Researcher: What is the target?

Modeller: UPF0250 protein HMPREF9465_00657 from Betaproteobacteria, or possibly one domain of it. The site spans several strands, a nearby loop and a helix. All structures and binding effects here are computed, not measured.

Researcher: The target sequence is: MNDNSKPQPDDLTPVMVFPMLNFPIKIMGLNQPEFPVAISELASGHFADFDKGTMTTALSKTGKYLALSIMVNAQSQEQLDNFYRALTAHPMVKVAL

The starting antibody Fv is: VH: QVQLVQSGAEVKKPGASVKVSCKASGYTSTHYSIHWVRQAPGQGLEWIGEFIVNIGIANYNEKFKSKATMTVDTSTNTAYMELSSLRSEDTAVYYCASIDLDSDALGLAYWGQGTLVTVSS VL: DIQMTQSPSSLSASVGDRVTITCSASSSDLPFYWYQQKPGKAPKLLIYDDTVLESGVPSRFSGSGSGTDYTFTISSLQPEDIATYYCQQYIIGDSTFGQGTKVEIK

Modeller: Numbering is sequential along each chain. HC and LC mark the antibody's heavy and light chains, and unmarked residues are the target's. Initially, HC lies against F23 to K26, Y84 and L97, while LC meets S60 to Y65 and K94 to A96.

Researcher: What does HC S29F+G56L+I57R, in CDR-H1 and CDR-H2, do?

Modeller: It gives a poorer predicted binder. HC L56 reaches P14 and M16, but HC F29 finds no lasting partner, and the arginine only grazes D81 and Y84, where isoleucine rested. The blame cannot be divided.

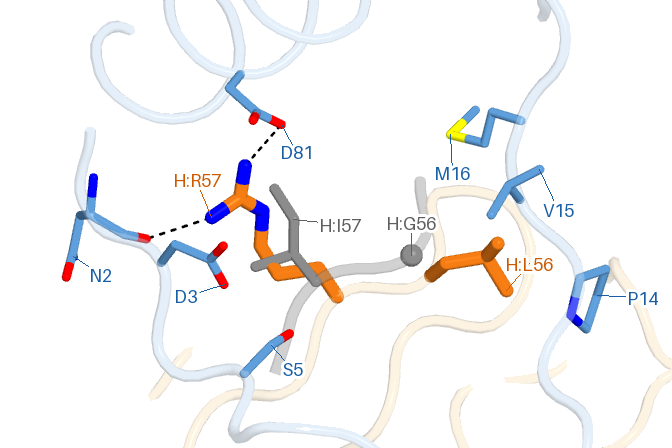
HC G56L and I57R near P14, M16 and D81, with old side chains gray, new ones orange and target residues blue. Here and below, any dashes link polar atoms that lie close in one sampled model; the discussion ignores those that don't recur across predictions.

Researcher: And HC N54H, in CDR-H2?

Modeller: A poorer predicted binder. Histidine keeps asparagine's contact with F23 and hydrogen bond to the P24 backbone. However, LC D49 loses bonds to S60 and K61, so the bulkier ring may disturb the wider fit.

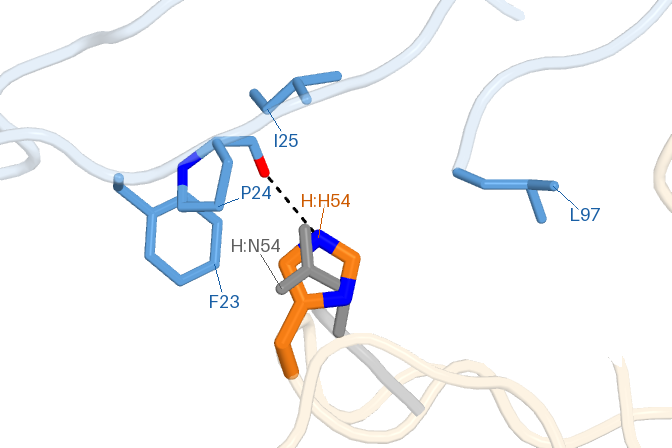
HC N54H beside F23, P24 and L97.

Researcher: What about HC L101M, in CDR-H3?

Modeller: That is a better predicted binder and becomes the incumbent, the design to beat. Methionine touches K26 and L97 as leucine did, and its backbone now hydrogen bonds to K26. The flexible, unbranched side chain may help the loop settle.

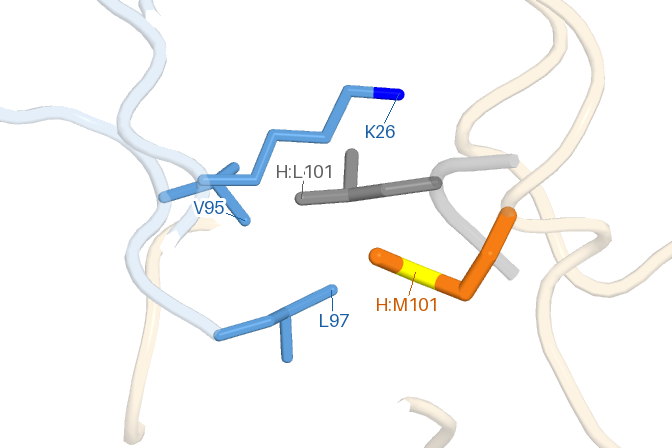
HC L101M beside K26, V95 and L97.

Researcher: How does HC I57R fare alone?

Modeller: The predicted binder is poorer. Isoleucine lay against Y84, whereas arginine merely brushes D81. In this pose, it seems to surrender a hydrophobic contact without earning a salt bridge.

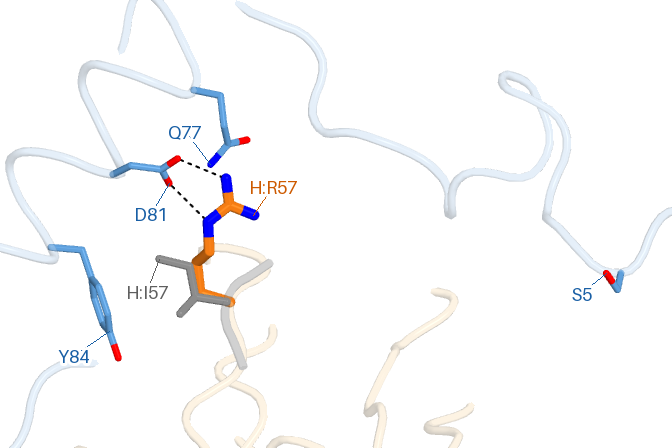
HC I57R near D81 and Y84.

Researcher: And lengthening an amide with HC N54Q?

Modeller: This makes a poorer predicted binder. Glutamine retains F23 and the P24 bond and adds L97, but HC H31 loses its bond to L97, and HC M101 its bond to K26. The extra length may unsettle neighbouring loops.

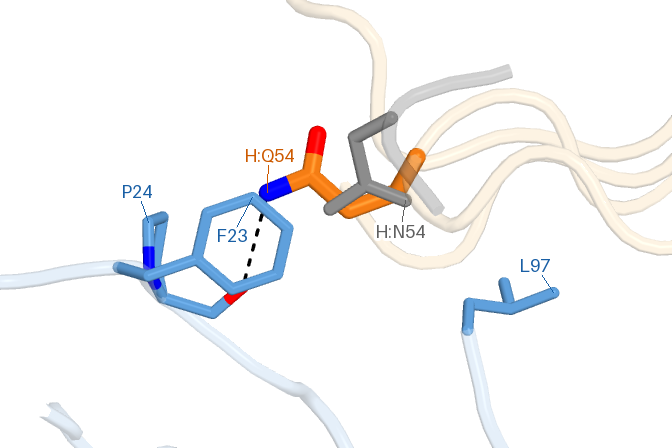
HC N54Q beside F23, P24 and L97.

Researcher: What follows from HC N59R, in CDR-H2?

Modeller: A poorer predicted binder than the incumbent. Asparagine's hydrogen bond to helix residue Y84 gives way to contacts with N4 and S5 in the target's N-terminal tail. That may be an unfavorable trade here, and the HC M101 bond to K26 also goes.

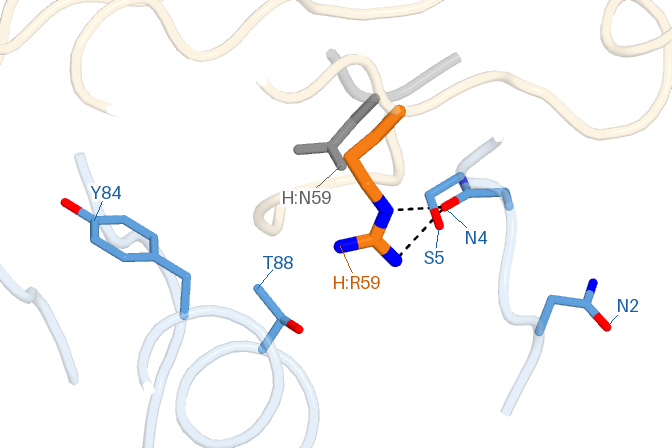
HC N59R with N4, S5, Y84 and T88.

Researcher: Suppose the step combines HC I57R+M101L+G107L, across CDR-H2 and CDR-H3?

Modeller: The result is a better predicted binder, and all three carry forward. The pose shifts, and HC R57 now forms a salt bridge with D81, despite the like charge of R85 nearby. HC L101 trades L97 and the K26 bond for M28, still touching K26. HC L107 meets M28 and V95 where glycine offered nothing. Covering that hydrophobic patch plausibly helps, though no replacement is isolated.

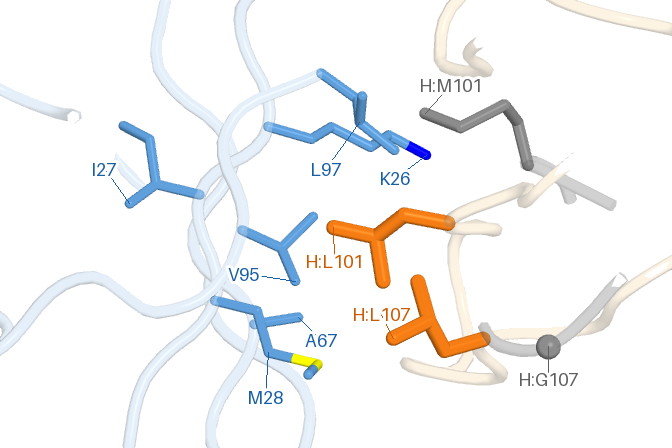
HC M101L and G107L near K26, M28, V95 and L97.

Researcher: What about HC S29F+G56L with LC L30G, in CDR-L1?

Modeller: It is a far poorer predicted binder. HC L56 covers P14 to M16, and HC F29 remains unengaged. Glycine at LC 30 bonds to Y65 through its backbone but lacks leucine's contact with K94. HC H31 also leaves P24 to K26, and these losses may outweigh the gain.

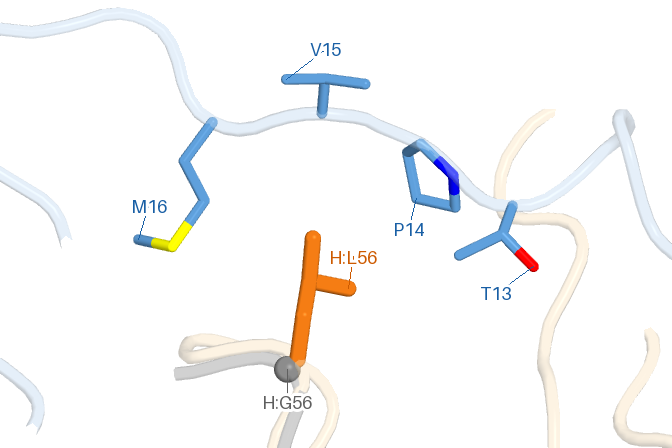
HC G56L beside T13, P14, V15 and M16.

Researcher: And HC L101K with LC T51L+I91D, in CDR-L2 and CDR-L3?

Modeller: The predicted binder is poorer, and its pose shifts. LC L51 gains a firmer contact with T62, but HC K101 loses M28 and scarcely reaches K26, while LC D91 only skims K94. Hydrophobic side chains probably suit the long lysine stems better, and HC K101 risks repelling K26.

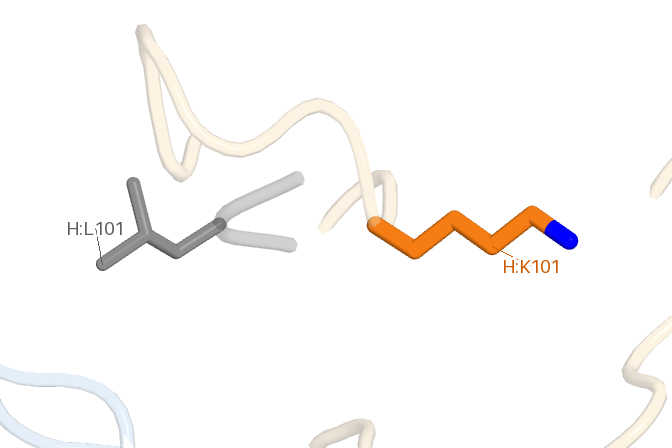
HC L101K, with the old binder laid onto the new pose.

Researcher: How does HC G56L+N59R with LC D50S, in CDR-L2, compare?

Modeller: As a better predicted binder, it becomes the incumbent. HC L56 lies against P14 and M16, adding hydrophobic surface that glycine lacked. HC N59 had already lost Y84, so arginine may now cost less, and it touches S5 and bonds to T88. LC S50 gives up aspartate's salt bridge to K64 and bond to Y65. The gain belongs to the combination.

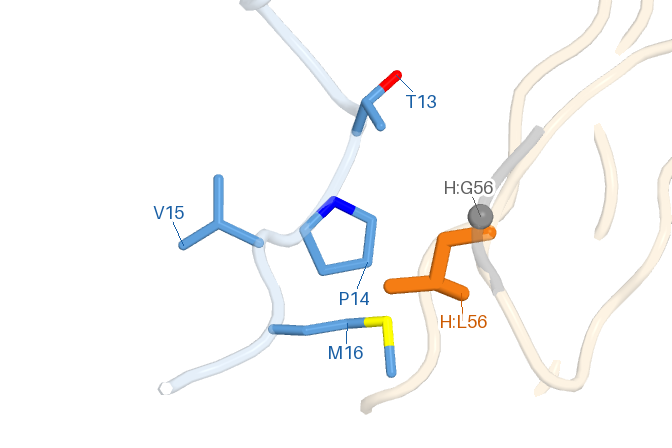
HC G56L beside P14, V15 and M16.

Researcher: What does LC S28E do in CDR-L1?

Modeller: It leaves a comparable predicted binder, so the incumbent stays. Serine and glutamate both only graze K94, and the added charge forms no salt bridge.

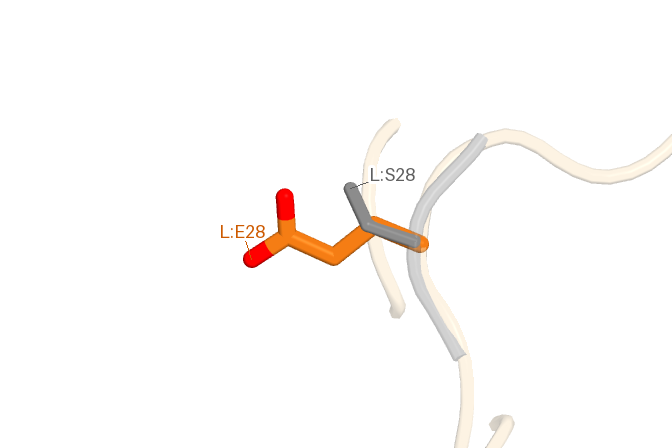
LC S28E, with no target residue close enough to draw.

Researcher: And HC H31F+I52M, in CDR-H1 and CDR-H2, with framework replacement LC Y48E?

Modeller: A much poorer predicted binder results. HC M52 adds Y84, and LC E48 pairs with K61. But HC F31 loses I25, K26 and histidine's hydrogen bond to the L97 backbone, which a phenyl ring cannot make. HC N54 also loses F23 and P24. I suspect the missing histidine, though it is not isolated.

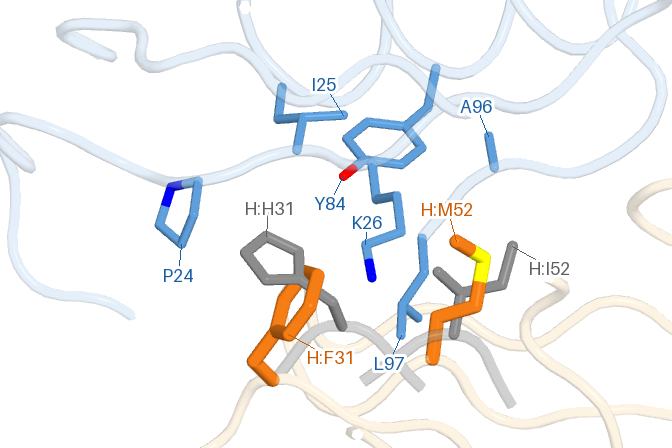
HC H31F and I52M near P24, K26, Y84 and L97, with the old binder laid onto the new pose.

Researcher: What about HC L107G with LC L30Y+D94N?

Modeller: That predicted binder is far poorer. Glycine at HC 107 abandons M28 and Y65, and HC H31 loses several partners. LC Y30 preserves leucine's contacts with Y65 and K94, while LC 94, in CDR-L3, has no lasting contact either way. Removing the CDR-H3 leucine is the likeliest cause.

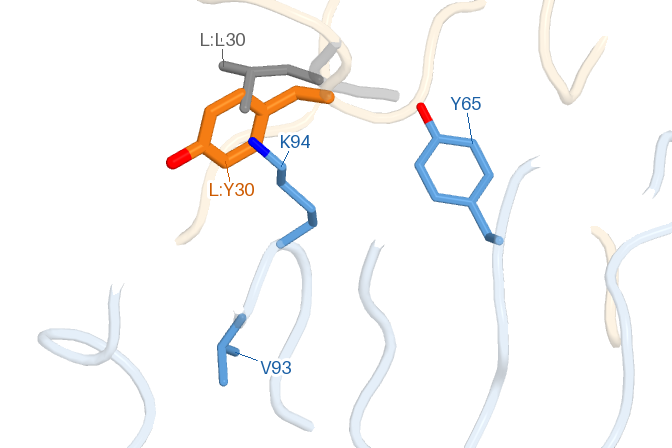
LC L30Y beside Y65, V93 and K94.

Researcher: And HC L101I+D104S with LC I91E?

Modeller: Neither a better nor a poorer predicted binder, so nothing carries forward. HC I101 keeps K26, V95 and L97 but drops M28 and the backbone bond. HC 104 stays off the target, and LC E91 loosens the contact with K94. These losses appear tolerable together.

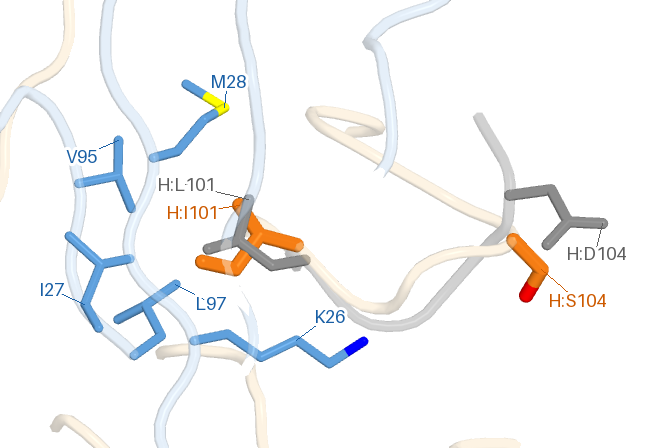
HC L101I and D104S near K26, M28, V95 and L97.

Researcher: Does HC D100E, in CDR-H3, matter?

Modeller: The predicted binder is about as good, and the incumbent stands. Aspartate hardly reached L97, and glutamate has no lasting partner, suggesting little direct role for this side chain.

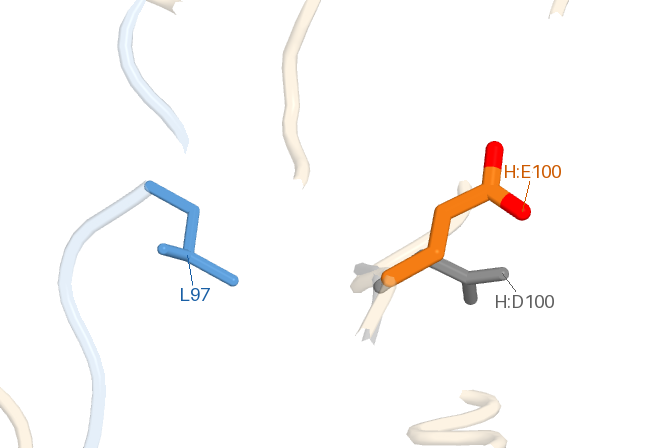
HC D100E near L97.

Researcher: What about HC D100K with LC V52A+G93L?

Modeller: It makes a far poorer predicted binder. HC K100 engages nothing, and the smaller LC A52, in CDR-L2, loses K61. LC L93, in CDR-L3, touches T88 but forfeits glycine's backbone bond to N4. Several HC contacts with the tail also vanish, so crowding there may contribute.

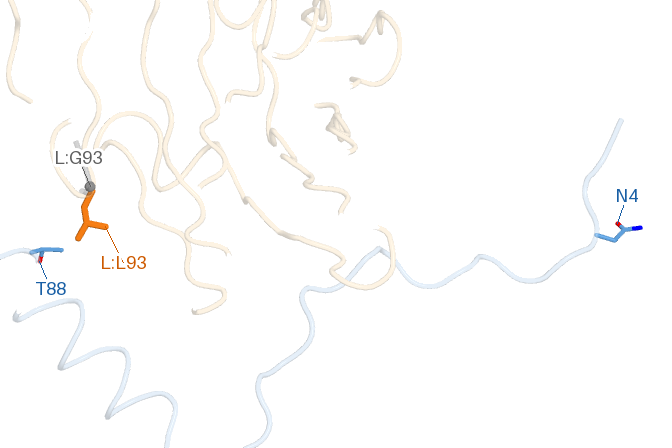
LC G93L near N4 and T88.

Researcher: And HC N54Y+L106V with LC D29E?

Modeller: The predicted binder is much poorer. HC Y54 bonds to the L97 backbone instead of P24 and Y84. HC V106 trades S60 and A67 for V95, while LC E29 keeps aspartate's salt bridge to K64. Bulk at HC 54 is a plausible cause, since histidine and glutamine also hurt there.

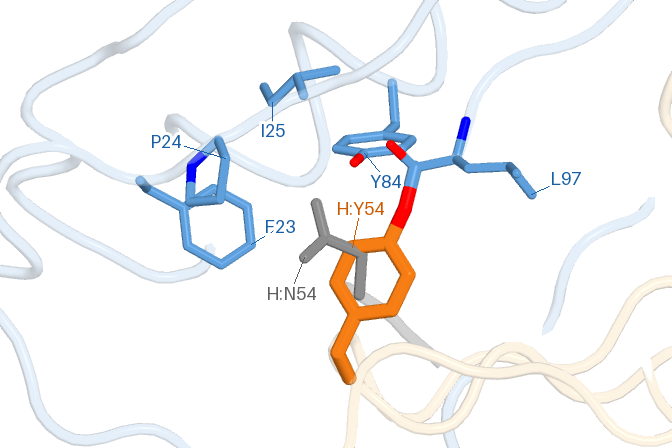
HC N54Y beside F23, P24, Y84 and L97.

Researcher: Which design is best overall?

Modeller: The incumbent, carrying HC G56L+I57R+N59R+G107L and LC D50S, is a far better predicted binder than the start, with a confidently modelled interface.

Its sequence is: VH: QVQLVQSGAEVKKPGASVKVSCKASGYTSTHYSIHWVRQAPGQGLEWIGEFIVNILRARYNEKFKSKATMTVDTSTNTAYMELSSLRSEDTAVYYCASIDLDSDALLLAYWGQGTLVTVSS VL: DIQMTQSPSSLSASVGDRVTITCSASSSDLPFYWYQQKPGKAPKLLIYDSTVLESGVPSRFSGSGSGTDYTFTISSLQPEDIATYYCQQYIIGDSTFGQGTKVEIK

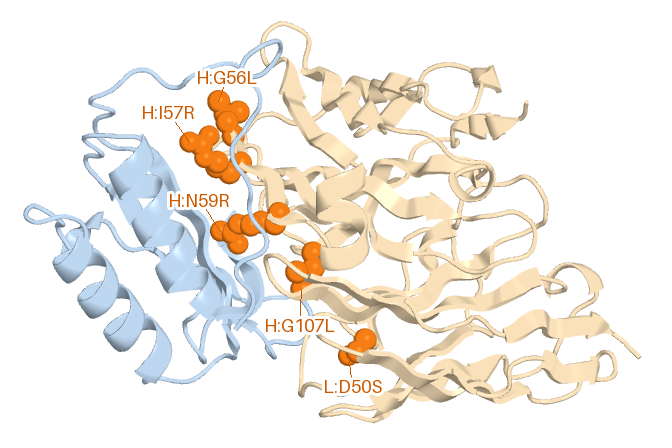
The final complex, target pale blue and binder pale orange, with changed side chains as orange spheres.

Researcher: What does this target want from a binder?

Modeller: The predictions favor hydrophobic side chains at HC 101 and 107, over K26, M28, V95 and L97, with histidine at HC 31 and compact asparagine at HC 54 bonding to the target's backbone. Leucine at HC 56 covers P14 and M16. Arginines at HC 57 and 59 reach D81 and T88, but are favored only in combination. LC L30 and I92 hold the strand around K94, while LC D29 and D49 supply polar partners for S60 to Y65.

The predictions argue against enlarging HC 54 and, less certainly because the replacements came in groups, against lysine at HC 101, phenylalanine at HC 31, glycine at HC 107 or LC 30, and bulk at LC 93.